# Substitutions in an antibody Fv against an AlpA family regulator

A lone histidine, set in a helix near the C-terminus, marks one edge of this site on an AlpA family transcriptional regulator from Micromonosporaceae. All structures and binding effects described here were computed, not measured.

Target: MRLVALSDIAEMLGGVSRTRATEITNRATFPAPIDTVASGRVRVWARADVEAWIRAHRPSQRVDEQ

Starting Fv: VH: EVQLVESGGGLVQPGGSLRLSCAASGYTFTHLYTHWVRQAPGKGLEWVGMIDPASGGTRFNPNFKDRFTISADTSKNTAYLQMNSLRAEDTAVYYCATSGKGPTDKFYWGQGTLVTVSS VL: DIQMTQSPSSLSASVGDRVTITCKSSQSIYDDDFGKNFLAWYQQKPGKAPKLLIYWASKLQSGVPSRFSGSGSGTDFTLTISSLQPEDFATYYCQQYYIYPWTFGQGTKVEIK

Structure prediction before any mutation:
Amino acid sequence: MRLVALSDIAEMLGGVSRTRATEITNRATFPAPIDTVASGRVRVWARADVEAWIRAHRPSQRVDEQ
Amino acid sequence: EVQLVESGGGLVQPGGSLRLSCAASGYTFTHLYTHWVRQAPGKGLEWVGMIDPASGGTRFNPNFKDRFTISADTSKNTAYLQMNSLRAEDTAVYYCATSGKGPTDKFYWGQGTLVTVSS
Amino acid sequence: DIQMTQSPSSLSASVGDRVTITCKSSQSIYDDDFGKNFLAWYQQKPGKAPKLLIYWASKLQSGVPSRFSGSGSGTDFTLTISSLQPEDFATYYCQQYYIYPWTFGQGTKVEIK
């Protein structure tokens, strides 16, 4: 299983800012993180869950970034 | 019929620990998120955190720092709230509640369990 | 975090009155992808759990009387009770569930006059 953290998700979303990635990953529709590392300071997600979310929820990614 | 039943509340001294249980029935436990929400006497509602029972993934209100953890046992259809280093301000009725994944919102609530933190 | 501000904090009303409660979020809770406002309204009576009245800002929960309605979009939302009944004296809360953490309004207590 490949894991991703917030900075990886920001790149997967098309290079959005840390602030934008934080907002998106905190949405109720976004998958819950599956673990934390660095003594609970860093949330991690399954890459496959994030990719599935992007495929399902961001077909019009430019609309969300404008 | 969906039911959520909280248990494990009671009187505990400051600095103590307590584990609350949320027993779920009437739905597929892994299909909904399970949340903990608390209400101090005479006060409003405060979200504590949640778990996805399917993955074990959790989210927490930052206000609770690292004192609380949430887990689930899918074989018992039960979620747990472990509370450590309890303080007087943690005195509240603790509810479990559900929500749907995605746009479906299945908001079911238990009746709550009272936690009193007092000398 | 998204802060939810309700007004008024309390009101006194008579049976049959039209009651309006407002709720304002500190930022938009409308999700473009789903086309929905992630706002719920709850009724709570003393010693009882919150009871869901409305979700998606305006969708009436099954079993809730049609005198309850919700409106608004983005940051400004309203719960309306068209003709107050004796069983409607309670505290009402709005809640956003768009961005974690969930946050609730401070509540509006509706009292009999």

Binder residues are labelled heavy or light and numbered sequentially along each chain; all others belong to the target.

Initially, light CDR-L1 lay against that histidine, His57, and Thr29. Light CDR-L3 followed Asn26 through Ala28. Heavy Arg59 hydrogen-bonded to the backbone of Thr25, Phe30 and Pro31, while heavy Thr58 paired backbones with Pro33.

## 1. Light Y100R

The light Y100R variant showed greatly reduced predicted binding. In CDR-L3, the tyrosine had rested against Arg27 and Ala28 and formed a backbone hydrogen bond with Asn26. Arginine yielded no reliable model of the complex, perhaps because it removed the ring and put positive charge beside Arg27.

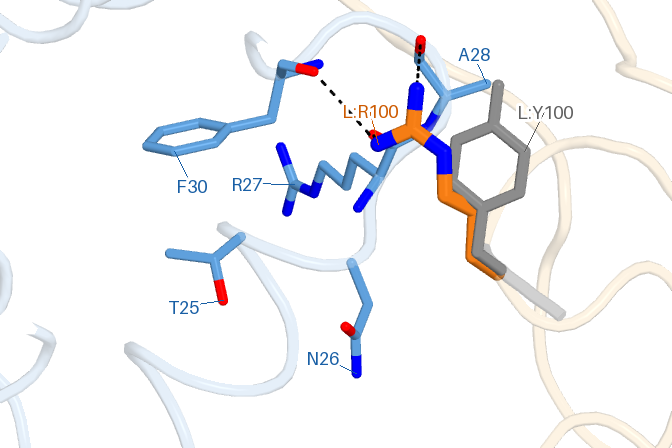
Light Y100R near target Asn26, Arg27 and Ala28, with the old side chain gray, the new one orange and target residues blue. In every panel, a dashed line is a polar contact in that particular model; only those that persist from model to model count as bonds in the text.

## 2. Heavy S55D

With heavy S55D, the Fv became a much weaker binder in the prediction. This CDR-H2 serine had only grazed Ile34, and the aspartate design could not be placed with confidence. Negative charge may be unwelcome between hydrophobic Ile34 and acidic Asp49.

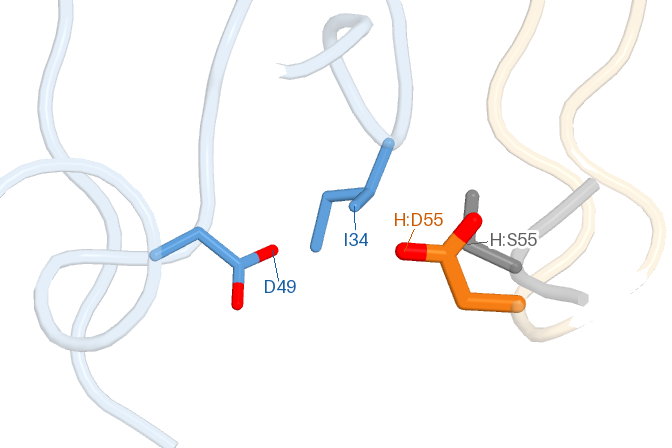
Heavy S55D with target Ile34 and Asp49.

## 3. Light Y97W

The predicted affinity with light Y97W roughly equalled that of the running best, still the starting Fv. Tyrosine and tryptophan at this CDR-L3 position each just brushed Ala28, so the larger ring apparently found nothing more to grip. Tyrosine stayed.

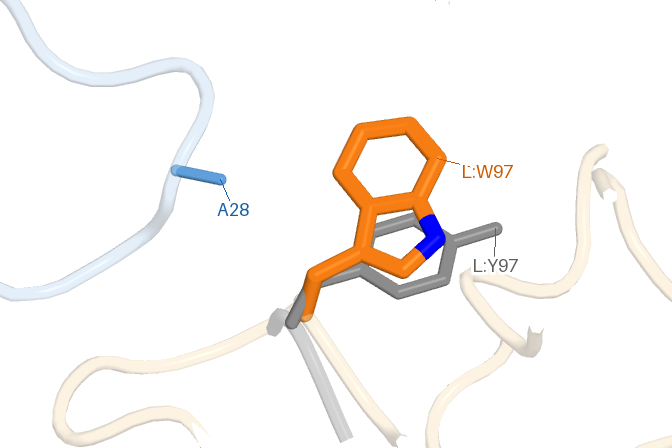
Light Y97W with target Ala28.

## 4. Heavy Y33R

Heavy Y33R reduced computed binding. The CDR-H1 tyrosine had scarcely met Ala28 and Phe30, whereas arginine hydrogen-bonded to their backbone, and light Asp33 gained a salt bridge with Arg27. However, heavy Arg59 lost its bonds to Phe30 and Pro31. The arginines probably competed for the same stretch of backbone.

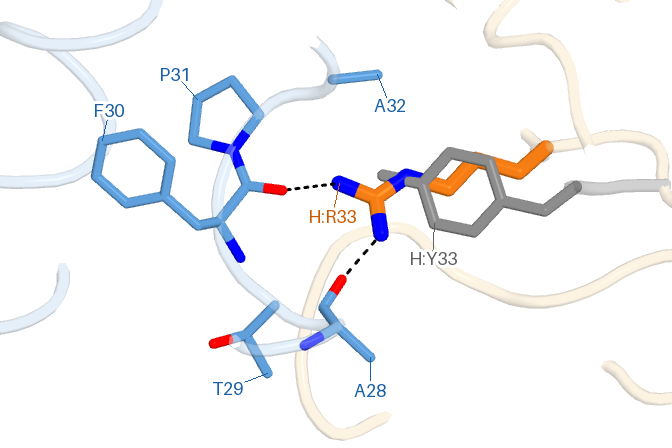
Heavy Y33R beside the target loop from Ala28 to Ala32.

## 5. Light F34E

The light F34E variant showed improved predicted binding and became the running best. Like the phenylalanine, this CDR-L1 glutamate lay against Thr29 and His57, but it also hydrogen-bonded to the histidine, suggesting that this edge suits a polar partner. Elsewhere, light Asp33 formed a salt bridge with Arg27, light Tyr98 hydrogen-bonded to Glu23, and heavy Arg59 settled against Ala32.

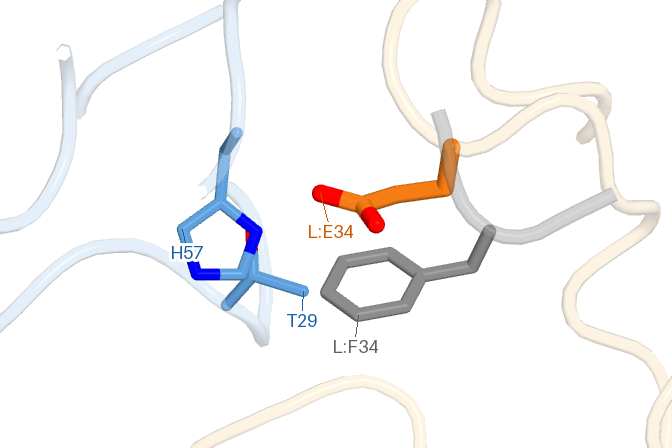
Light F34E with target Thr29 and His57.

## 6. Light Y98R

Adding light Y98R made a stronger predicted binder, and it was carried forward. The CDR-L3 tyrosine had leaned on Arg27 and hydrogen-bonded to Glu23. Arginine made a salt bridge with Glu23 and kept the backbone bond to Ala28. That charge pairing evidently outweighed the nearby positive charge of Arg27.

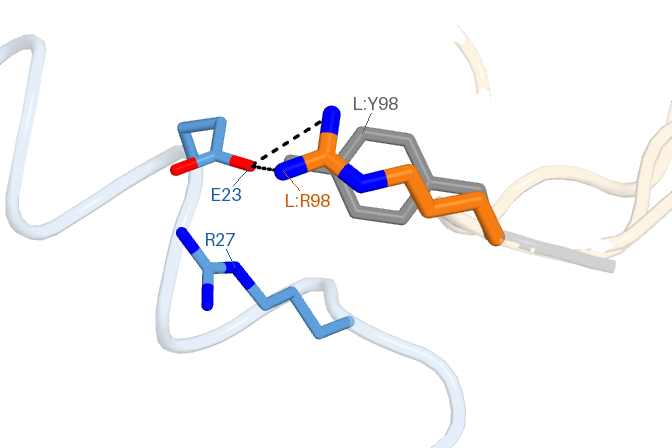
Light Y98R with target Glu23 and Arg27.

## 7. Heavy T58P

The modelled affinity with heavy T58P trailed that of the running best. In these models, threonine and proline alike only skimmed Pro33, while the substitution brought heavy Tyr33 against Ala32 and heavy Ser55 against Ile34. The contacts did not explain the decline, though proline may have constrained CDR-H2 unfavorably.

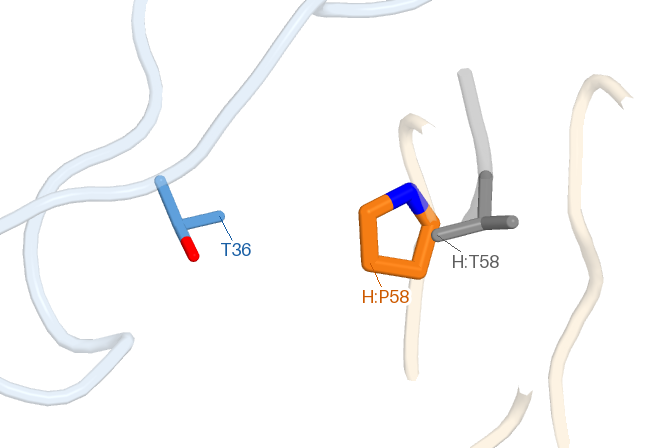
Heavy T58P with target Thr36.

## 8. Light E34D

Relative to the running best, light E34D lowered predicted binding. Aspartate kept the hydrogen bond to His57 and rested against it, but no longer covered Thr29. Light Phe38 also left Ala28 and light Ile99 left Glu23, although heavy Met50 met Ala32. The shorter acid probably lacked the reach that phenylalanine and glutamate had shared.

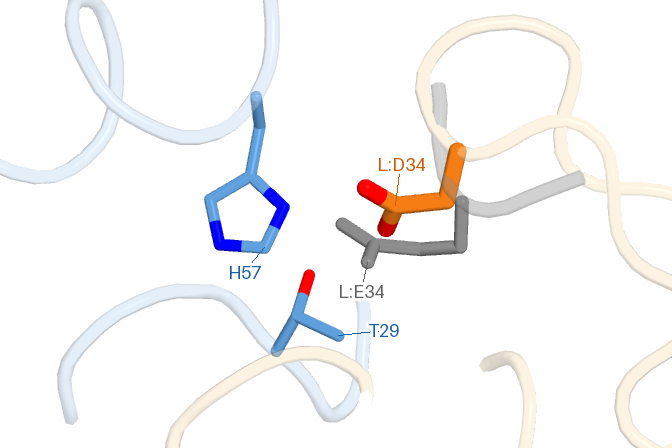
Light E34D with target Thr29 and His57.

## 9. Heavy G102N

The heavy G102N variant showed better computed binding and became the running best. The CDR-H3 glycine had hardly reached Thr29; asparagine supplied an amide that hydrogen-bonded to His57. Light Glu34 gave up its own bond to the histidine, and light Asp33 gained one to Thr29. The benefit may have come from this whole rearrangement.

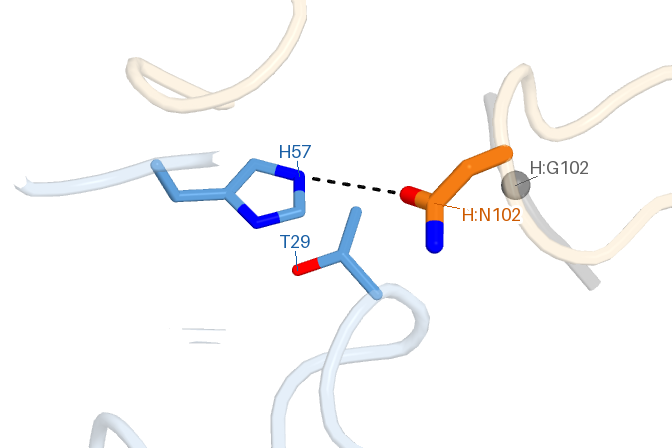
Heavy G102N with target Thr29 and His57.

## 10. Heavy S55N

With heavy S55N, the Fv was predicted to bind much like the running best, so serine stayed. Asparagine remained at the fringe of Ile34 and just reached Asp49. Since it resembles aspartate in size, the earlier loss here more likely reflected charge than bulk.

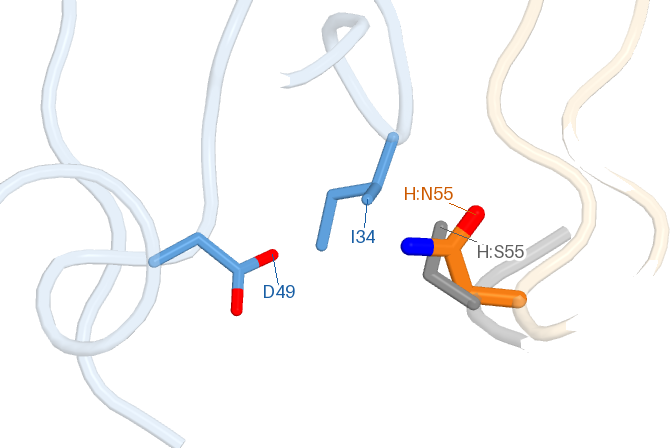
Heavy S55N with target Ile34 and Asp49.

## 11. Heavy N102Q

The affinity expected from heavy N102Q about matched that of the running best. Glutamine traded the His57 hydrogen bond for one to the Thr29 backbone and lay against both residues. Either amide seemed able to find a partner here, and asparagine was retained.

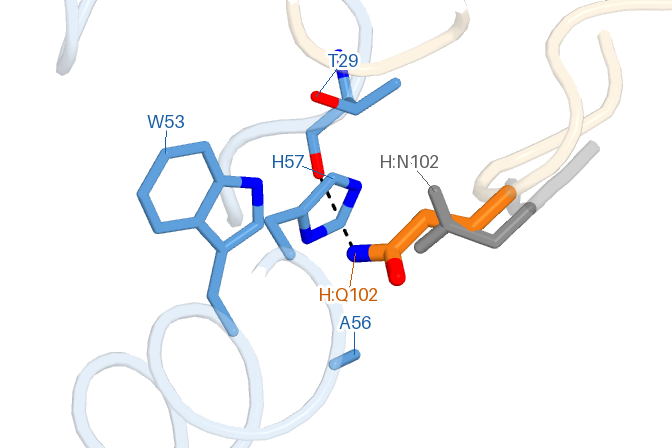
Heavy N102Q with target Thr29, Trp53, Ala56 and His57.

## 12. Light Y97D

Light Y97D weakened modelled binding. Aspartate, like tyrosine, made only marginal contact with Ala28, but the interface shifted. Salt bridges formed from light Asp31 to Arg27 and light Asp33 to Arg58, and light Glu34 regained its His57 bond. Meanwhile, light Asp33 lost Thr29 and His57, and heavy Thr58 lost its backbone bond to Pro33. Given that tryptophan was tolerated, a ring here may support the surrounding loops.

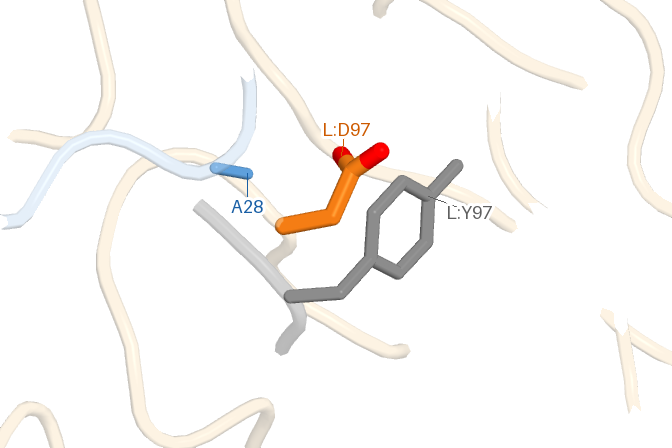
Light Y97D with target Ala28.

## 13. Heavy G57F

The heavy G57F variant showed sharply reduced predicted binding. This CDR-H2 glycine had sat lightly against Ala32, Pro33 and Ile34. Phenylalanine gave no trustworthy binding arrangement, possibly because the ring had too little room.

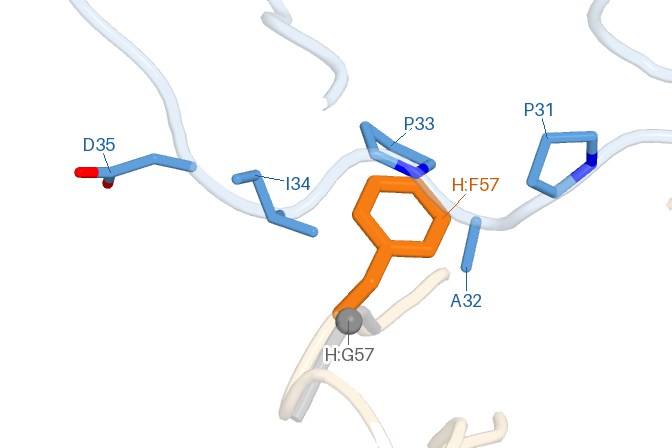
Heavy G57F, overlaid on the earlier design's pose, with target Pro31 through Asp35.

## 14. Heavy G57Y

Heavy G57Y left the Fv a far weaker predicted binder. Tyrosine made fuller contact with Ala32 and Pro33 than glycine had, and light Asp31 and light Asp33 formed salt bridges with Arg27 and Arg58, respectively. But heavy Thr58 lost its backbone bond to Pro33, and heavy Arg59 its bonds to Phe30 and Pro31. Either ring probably prevented the close approach of CDR-H2.

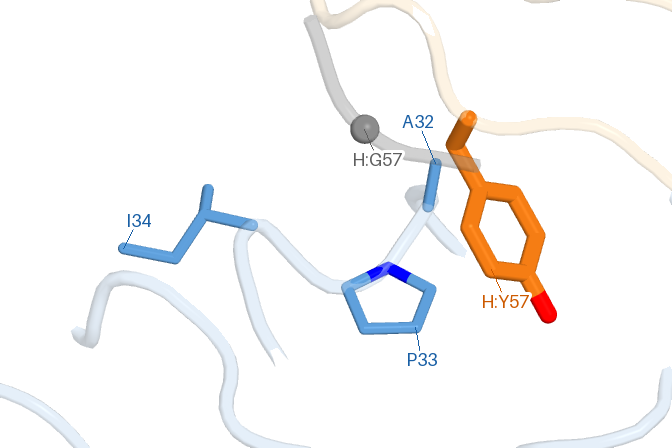
Heavy G57Y with target Ala32, Pro33 and Ile34.

## 15. Light R98L

The computed affinity with light R98L fell far below that of the running best. Leucine kept the backbone bond to Ala28 and removed the like charge beside Arg27, but forfeited the Glu23 salt bridge. Light Asp33 also lost its bond to Thr29, light Phe38 left Ala28, and light Ile99 left Arg27. Unlike tyrosine or arginine, leucine offered Glu23 no polar partner, a likely cause of the drop.

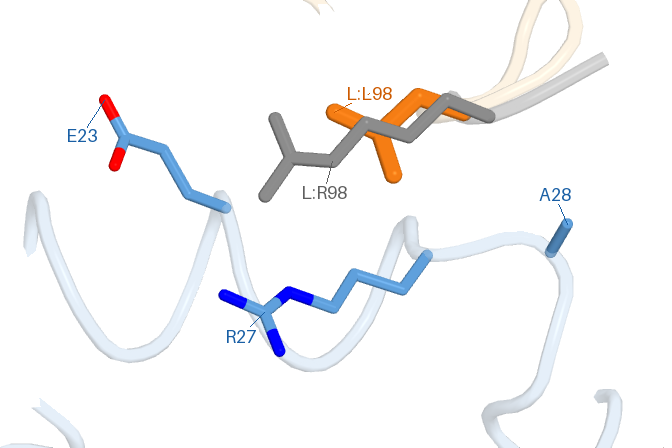
Light R98L with target Glu23, Arg27 and Ala28.

## The resulting design

The best design combined light F34E, light Y98R and heavy G102N. It was predicted to bind far better than the starting Fv, with a confidently modelled interface.

Final Fv: VH: EVQLVESGGGLVQPGGSLRLSCAASGYTFTHLYTHWVRQAPGKGLEWVGMIDPASGGTRFNPNFKDRFTISADTSKNTAYLQMNSLRAEDTAVYYCATSGKNPTDKFYWGQGTLVTVSS VL: DIQMTQSPSSLSASVGDRVTITCKSSQSIYDDDEGKNFLAWYQQKPGKAPKLLIYWASKLQSGVPSRFSGSGSGTDFTLTISSLQPEDFATYYCQQYRIYPWTFGQGTKVEIK

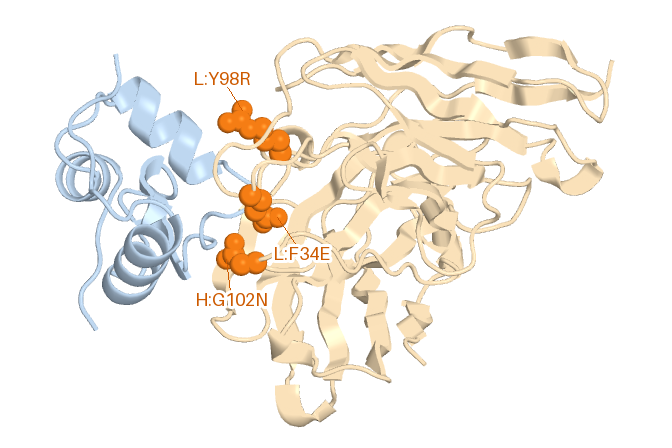
The final complex, with the target pale blue, the binder pale orange and side chains that differ from the start as orange spheres.

## What this target wants

The predictions favored close pairing with the target backbone from Thr25 to Pro33, through heavy Thr58, heavy Arg59, light Arg98 and light Tyr100. Glycine at heavy 57 appeared to permit that fit, supported by aromatic side chains at light 97 and light 100.

Around this core, they favored well-placed polar groups: arginine at light 98 for Glu23, an amide at heavy 102 for His57 or Thr29, and glutamate at light 34 to reach Thr29. Light Asp33, never varied, complemented Arg27.

They disfavored rings at heavy 57, proline at heavy 58, leucine at light 98, arginine at heavy 33 or light 100, and aspartate at heavy 55, light 34 or light 97. New salt bridges elsewhere did not rescue designs that lost the CDR-H2 hydrogen bonds to the target backbone.